Biochemist: The nanobody covers a patch of helix, strand and loop on arginine decarboxylase from Alteromonas. What holds it there?

Target: MLVVPYHIEQFKNCILVTLRGDWDMATNIRYLGELSDCLKRRSGKPFHLIVDMRSWQDPKSDSNMRMKSTIRLDRRNQLSELWLEDENSDTGHIVENFFADVSFPLDRTQSLTEFFSLCETKAEPLVVEYIKSWVAQNS

Starting binder: QVQLQESGGGLVQPGGSLRLSCAASGTIFINSGMGWYRQAPGKERELVASITSYGHPFYAESVEGRFTISRDNVKNTLYLQMNSLKPEDTAMYYCRDRIFGSWGQGTQVTVSS

Structure prediction before any mutation:
Amino acid sequence: MLVVPYHIEQFKNCILVTLRGDWDMATNIRYLGELSDCLKRRSGKPFHLIVDMRSWQDPKSDSNMRMKSTIRLDRRNQLSELWLEDENSDTGHIVENFFADVSFPLDRTQSLTEFFSLCETKAEPLVVEYIKSWVAQNS
Amino acid sequence: QVQLQESGGGLVQPGGSLRLSCAASGTIFINSGMGWYRQAPGKERELVASITSYGHPFYAESVEGRFTISRDNVKNTLYLQMNSLKPEDTAMYYCRDRIFGSWGQGTQVTVSS
């Protein structure tokens, strides 16, 4: 079965992202390009970015990190970011290189119960129910 | 990087109370979510409570209603008020910076008659 490496969708003021599998640089380039386009199409409307990155591995090579640093995501209207990780997630390099100076909170959890509790701080109940259904489909 | 030092552990009878403190130094405390974790002998380290940089708390089911997490961003200190302690709360308690993943050294809590 072909593993889909990422999916980006929107619901109300939330951008919902699923990341899966062991990525290479080409996948990173496609993903960051699509995310960048998604952010631009919001036309300045505020948003929360909610990422399910369980079973995802981002390459740590210097060339991949240099490539990622040249792609500037438009985060000026970003209200928050929330990551659902698992025990095998290794994302410290992303935090150190891309999130040290942001003006919005980043929350990270490996607990589904905590993840939904955090979603309640960001979104109305209808949106939280949508996110619960979305997470259930991402397995 | 954040350097973390726990204190306030000790021996207490069932039904008793303790207040744990975690002093943070080094990098920025105010932008980080913080958590208290515990590890009993022979068990894996587990999340007890967390609090976001903006003050939203979360509790494990086993401690909800008995424990209260709080933070003082002026003093760069994380707290855990533990009430109605039970023998099963006996563990080494650790604070953790939830952005960069730094751990403290731990403080022992022992609940025994």
């Amino acid at each position: 079965m072909l593993v889909v490496p990422y999916h980006i969708e929107q619901f109300k003021n939330c951008i919902l992202v699923t990341l899966r599998g062991d990525w290479d640089m080409a996948t990173n380039i496609r993903y960051l390009g699509e995310l960048s386009d998604c952010l631009k199409r919001r036309s300045g409307k505020p948003f929360h970015l909610i990422v399910d990155m369980r079973s995802w591995q981002d390459p740590k090579s210097d060339s991949n990190m240099r490539m990622k640093s040249t792609i500037r995501l438009d985060r000026r209207n970003q209200l928050s970011e929330l990551w659902l990780e698992d025990e095998n997630s290794d994302t410290g390099h992303i935090v150190e290189n891309f999130f040290a100076d942001v003006s919005f909170p980043l929350d990270r959890t490996q607990s589904l119960t905590e993840f939904f509790s955090l979603c309640e701080t960001k979104a109305e109940p209808l949106v939280v129910e949508y996110i619960k259904s979305w997470v259930a489909q991402n397995s | 990087q954040v350097q973390l030092q726990e204190s306030g552990g000790g021996l207490v009878q069932p039904g008793g109370s303790l207040r744990l403190s975690c002093a943070a130094s080094g990098t920025i405390f105010i932008n980080s979510g913080m958590g208290w974790y515990r590890q009993a002998p022979g068990k894996e380290r587990e999340l007890v409570a967390s609090i976001t940089s903006y003050g939203h708390p979360f509790y494990a089911e086993s401690v909800e209603g008995r424990f209260t997490i709080s933070r003082d961003n002026v003093k760069n200190t994380l707290y855990l008020q533990m009430n109605s302690l039970k023998p099963e709360d006996t563990a080494m308690y650790y604070c953790r910076d939830r952005i960069f993943g730094s751990w403290g050294q731990g403080t022992q809590v022992t609940v025994s008659s």

Structural biologist: All structures and binding effects here are computed predictions, not measurements. Numbering each chain sequentially, the binder's CDR2 lies against the target helix running from T113 to K122. CDR3 meets the strand around target R108 and reaches target V95 and E96.

Biochemist: Binder Y54 rests against target P105 and T121 and hydrogen-bonds to D107, T121 and K122. Binder F58 covers target T113, E114 and S117. What does Y54->F + F58->L do?

Structural biologist: The modelled interface deteriorates sharply. No reliable pose emerges, so the cause could be the missing hydroxyl, the missing ring or both.

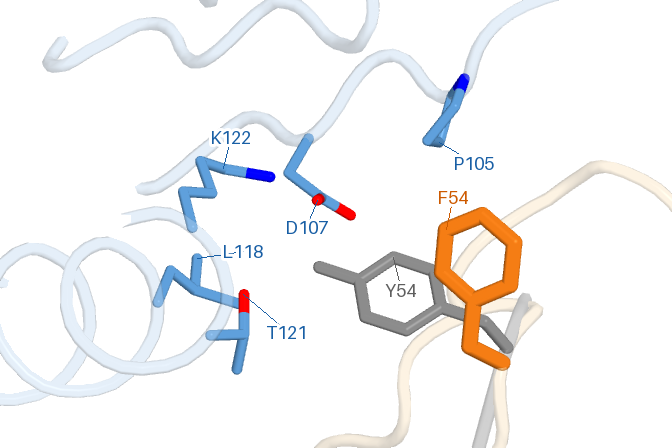
Y54->F near target D107, T121 and K122, with the old side chain gray, the new orange and target residues blue. Here and below, any dashes link polar atoms that lie close in one sampled model; the discussion ignores those that don't recur across predictions.

Biochemist: And S53->M + F58->H? Binder S53 only grazes target P105, while F58 sits on the helix.

Structural biologist: The modelled interaction gets much weaker, and the binder's placement becomes uncertain. Histidine may be too polar there, or methionine too bulky.

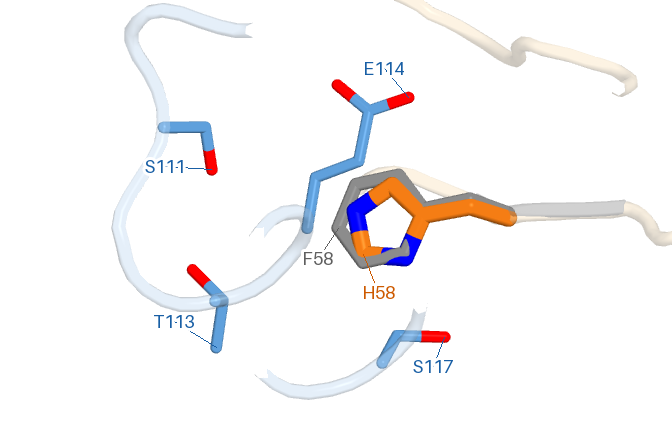
F58->H overlaid on the earlier pose, beside target T113, E114 and S117.

Biochemist: Binder R98 forms a salt bridge with target E114 and hydrogen-bonds to the R108 backbone. Binder G101 has no stable contact. What about R98->K + G101->W?

Structural biologist: The modelled interface improves, making this the current lead. Lysine keeps both interactions, and tryptophan lies against target E85, R108, T109 and Q110. Binder L47 now touches target E114, though Y54 loses its hydrogen bonds to target T121 and K122. The added aromatic surface probably helps, but neither mutation is isolated.

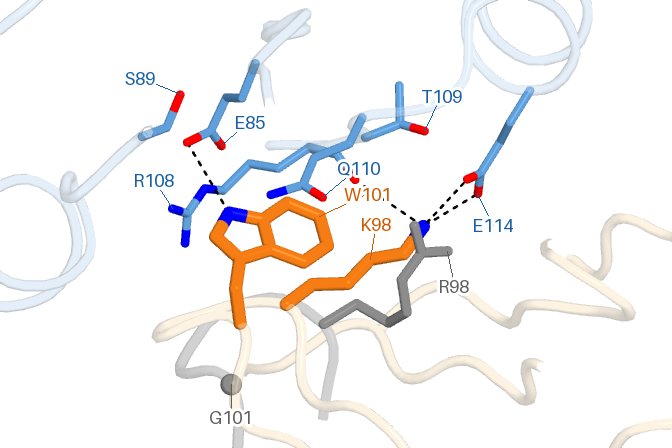
R98->K + G101->W with target E85, R108, T109, Q110 and E114.

Biochemist: How does I28->T + F100->Y fare? Binder I28, in CDR1, makes no consistent contact, and F100 now touches target E96.

Structural biologist: The modelled interaction gets stronger, so both mutations join the current lead. Y100 leans on target V95, and binder Y54, H56 and I99 regain contacts with target K122, S117 and L106, respectively. The loops may settle better, though either mutation could contribute.

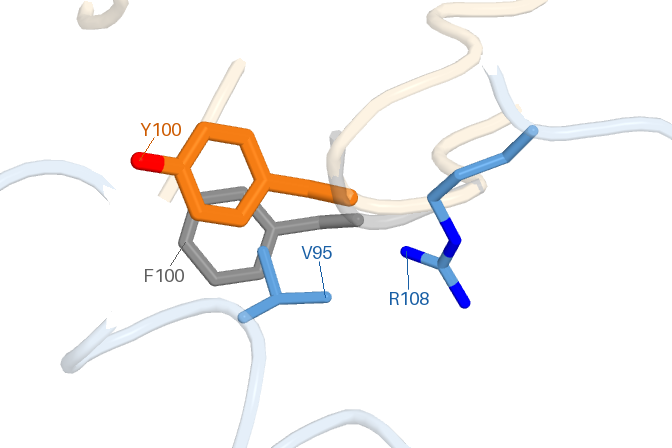
F100->Y near target V95 and R108.

Biochemist: Binder T52 brushes target D107 and L118, and binder R96 hydrogen-bonds to target Q110. What happens with T52->Q + R96->S?

Structural biologist: The modelled interface deteriorates. Q52 meets target L118, but the hydrogen bonds to Q110 and K122 disappear. Apparently the added packing cannot offset the other changes.

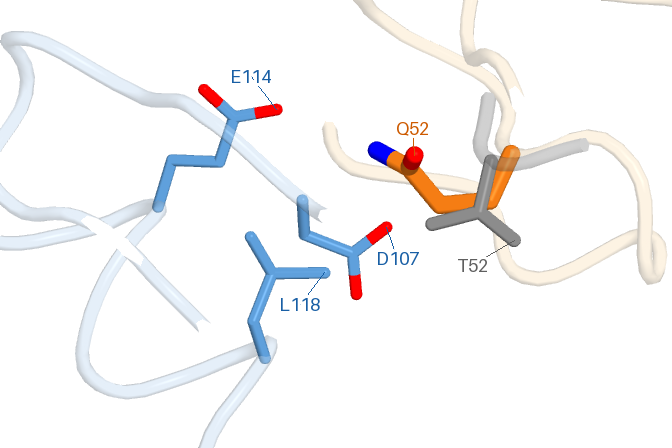
T52->Q beside target D107, E114 and L118.

Biochemist: Take I99->N + W101->Y. Binder I99 touches target F99 and L106, with a backbone hydrogen bond to R108. Binder W101 contacts target E85, R108 and T109, hydrogen-bonding to E85.

Structural biologist: Here the modelled interaction gets weaker. Y101 still bonds to E85, and N99 keeps the backbone bond, but its hydrophobic contacts vanish, as do CDR2's bonds to target S117 and K122. A polar amide probably suits the greasy patch poorly.

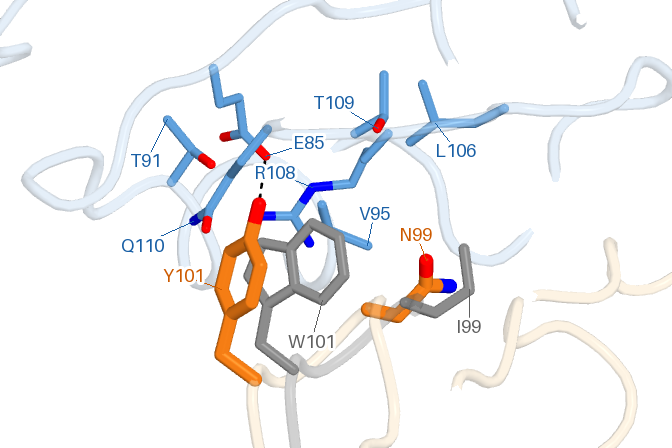
I99->N + W101->Y among target E85, V95, L106 and R108.

Biochemist: What about R96->I + Y100->H, replacing the binder's contacts with target Q110 and V95?

Structural biologist: The modelled interface holds about level, and the current lead stays. I96 has no lasting contact, H100 only skims target R108, and W101 loses its bond to target E85. The contacts don't explain why this costs so little.

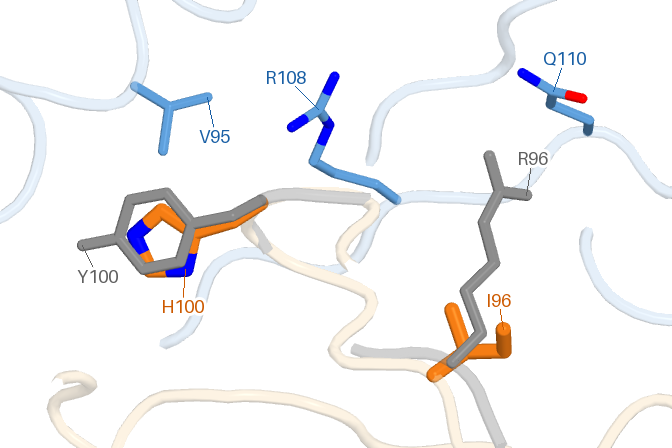
R96->I + Y100->H with target V95, R108 and Q110.

Biochemist: In the current lead, Y54 touches target P105 and D107 and bonds to D107 and K122, while Y100 meets target V95. And with Y54->F + Y100->F?

Structural biologist: The modelled interaction becomes far weaker. F54 touches only target T121, F100 contacts target V95 and E96, and W101's bond to E85 goes. Earlier leads accommodated F100, so the lost hydroxyl at 54 is the likelier main cause.

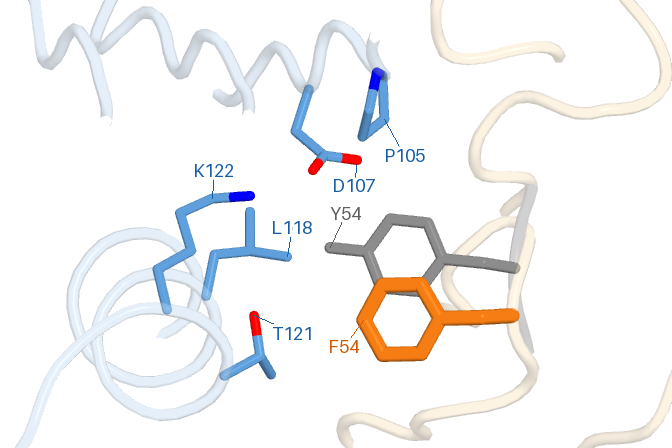
Y54->F near target P105, D107, T121 and K122.

Biochemist: Suppose the variant is T52->Y + Y54->K, changing that same tyrosine and the threonine that brushes target D107 and L118?

Structural biologist: The modelled interface deteriorates greatly. Y52 fits against target D107, E114 and L118 and bonds to E114, but K54 finds no steady partner, and binder L47 leaves E114. Flexible lysine seemingly cannot replace a hydroxyl held on a rigid ring.

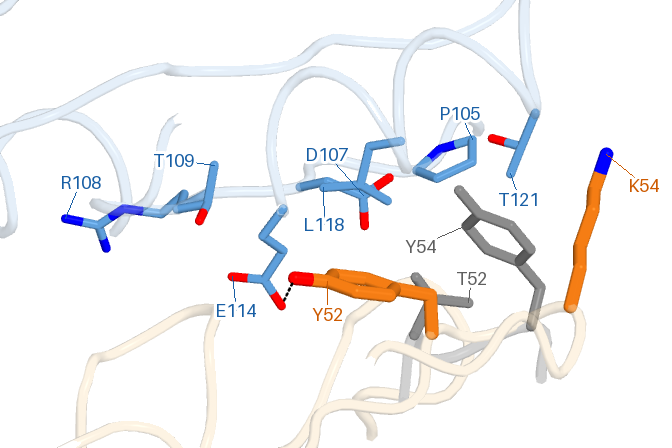
T52->Y + Y54->K with target P105, D107, E114 and L118.

Biochemist: Binder S50 hydrogen-bonds to target E114, as Y54 does to target D107 and K122. What does S50->P + Y54->F give?

Structural biologist: A much weaker modelled interaction, with no dependable pose. Both hydroxyls are gone, and proline may also distort the backbone.

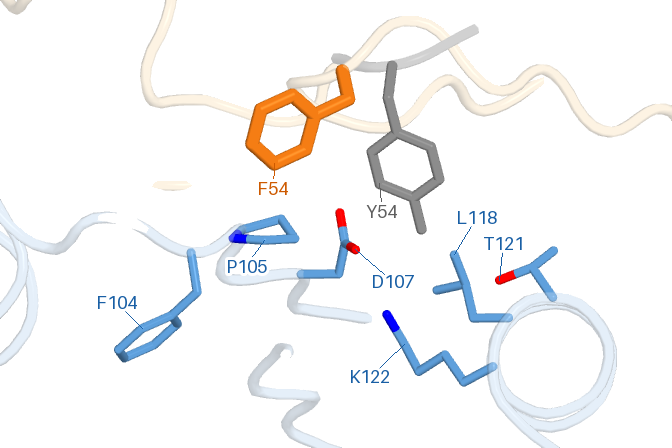
Y54->F beside target P105, D107, L118 and K122.

Biochemist: And F58->D + W101->Q, at the binder rings facing the target's helix and its E85 and R108 patch?

Structural biologist: The modelled interface deteriorates severely, and the binder cannot be placed with confidence. Lost aromatic packing is a plausible cause, and aspartate might repel target E114.

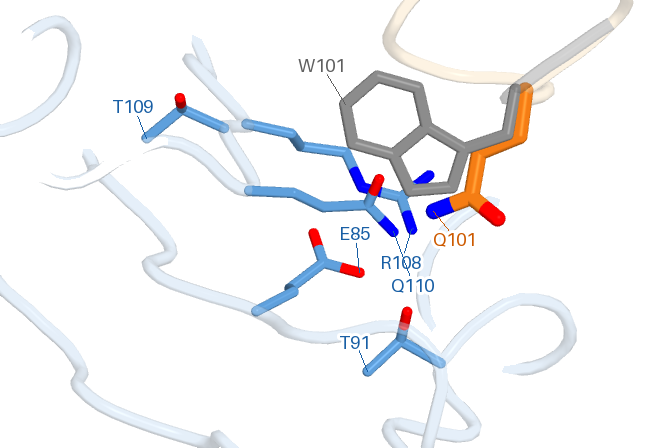
W101->Q overlaid on the earlier pose, near target E85, R108 and T109.

Biochemist: How about F58->I + R96->Y, where the old residues touch that helix and target Q110?

Structural biologist: The modelled interaction weakens drastically, leaving no trustworthy pose. Since R96 was replaced once at little cost, suspicion falls on losing the flat ring at 58, although Y96 could cause crowding.

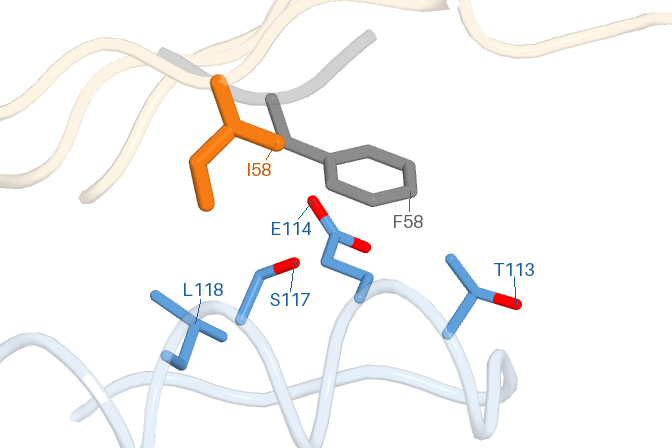
F58->I against target T113, E114 and S117.

Biochemist: Consider I99->L + W101->Y. Binder I99 still sits against target F99 and L106, and W101 against target E85, R108 and T109.

Structural biologist: The modelled interface improves, and this variant becomes the current lead. L99 contacts target V95 and L106, keeping the backbone bond to R108. Y101 bonds to target E85 and touches R108, while Y54 regains packing with target T121. This differs from the asparagine variant only at binder position 99, so leucine is favored over asparagine, probably for its hydrophobic fit.

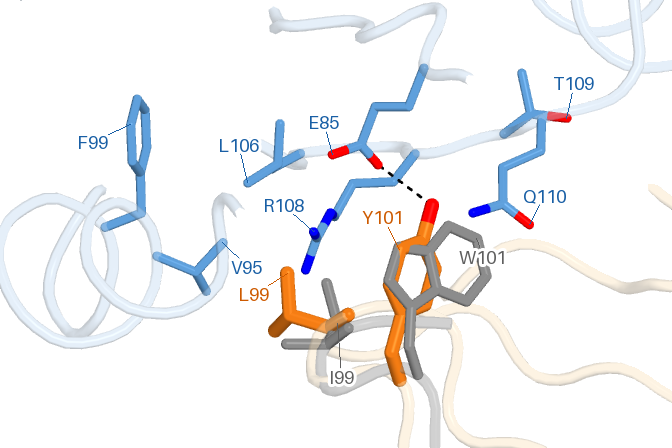
I99->L + W101->Y among target E85, V95, F99, L106 and R108.

Biochemist: Binder K98 pairs with target E114, and Y101 engages target E85 and R108. What follows from K98->N + Y101->Q?

Structural biologist: The modelled interaction gets far weaker. N98 loses the salt bridge and merely grazes R108, while Q101 still bonds to E85 and touches R108. The missing charge probably matters, and perhaps the ring too.

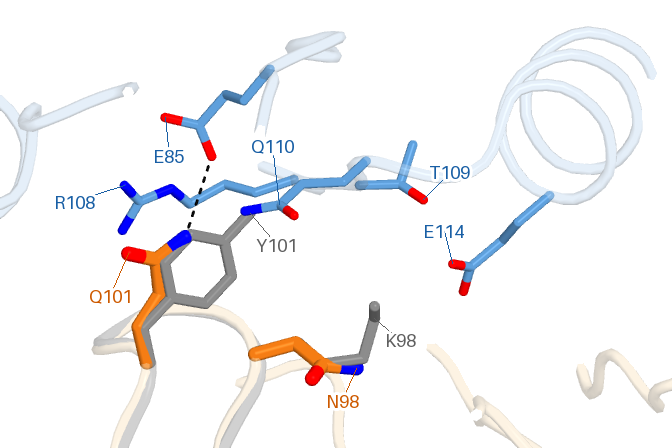
K98->N + Y101->Q with target E85, R108 and E114.

Biochemist: And T52->I + K98->F, altering the light contact with target D107 and L118 along with that salt bridge?

Structural biologist: The modelled interface deteriorates steeply, with no convincing pose. Phenylalanine may leave target E114 without a countercharge, though isoleucine's share is unknown.

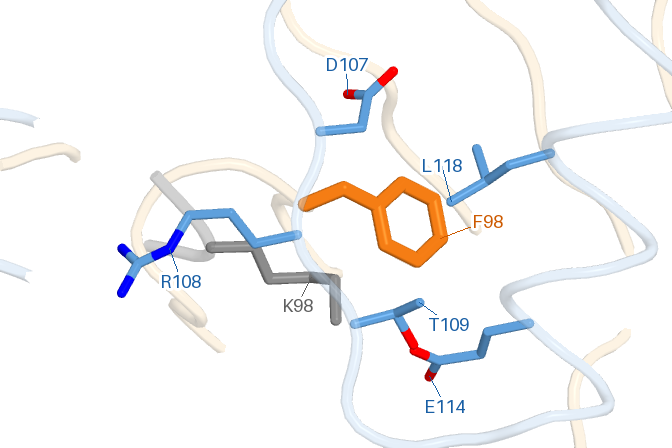
K98->F near target D107, R108 and E114.

Biochemist: Binder I30 has no regular partner, and F58 covers target T113, E114 and S117. What about I30->R + F58->Y?

Structural biologist: The modelled interaction is essentially unchanged, so the current lead stands. R30 finds no steady contact either. Y58 adds a hydrogen bond to T113 and preserves the ring's packing, which is likely what counts.

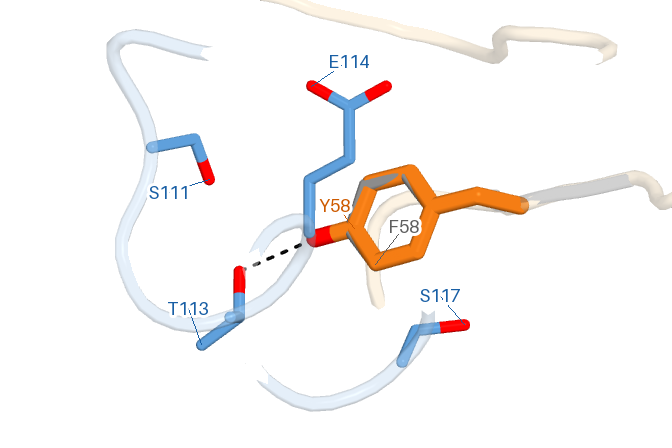
F58->Y against target T113, E114 and S117.

Biochemist: Which design comes out best overall?

Structural biologist: The one carrying I28->T + R98->K + I99->L + F100->Y + G101->Y. Its interface is confidently predicted, and its modelled interaction is far stronger than at the start.

Final binder: QVQLQESGGGLVQPGGSLRLSCAASGTTFINSGMGWYRQAPGKERELVASITSYGHPFYAESVEGRFTISRDNVKNTLYLQMNSLKPEDTAMYYCRDKLYYSWGQGTQVTVSS

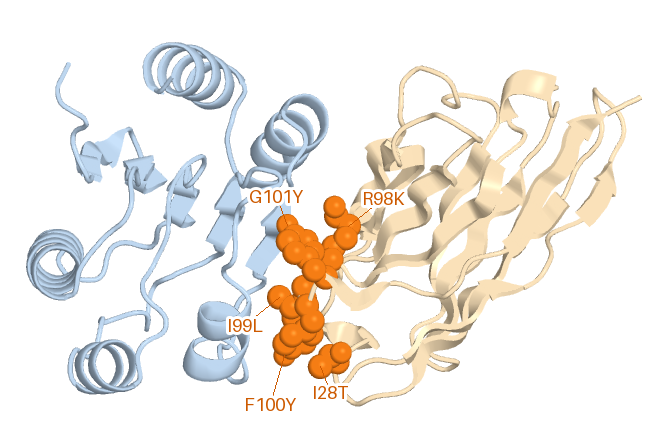
The final complex, with the target pale blue, the binder pale orange and the mutated side chains as orange spheres.

Biochemist: So what does this target want from a binder?

Structural biologist: In CDR2, the predictions favor tyrosine at 54, bonding to target D107, T121 and K122, and phenylalanine or tyrosine at 58, lying on the helix, where binder H56 also bonds to target S117. They favor a positive charge at binder 98 for target E114, which binder L47 and S50 also contact.

Further along CDR3, they favor leucine at 99 against target V95 and L106, and tyrosine or tryptophan at 101 against target E85 and R108. Binder positions 30, 96 and 100 appear more tolerant.

Because the mutations come in pairs, individual blame is mostly inferred. Still, the predictions argue against removing the binder's hydroxyl at 54, its six-membered ring at 58 or its charge at 98, and against polar amides at 99 or 101.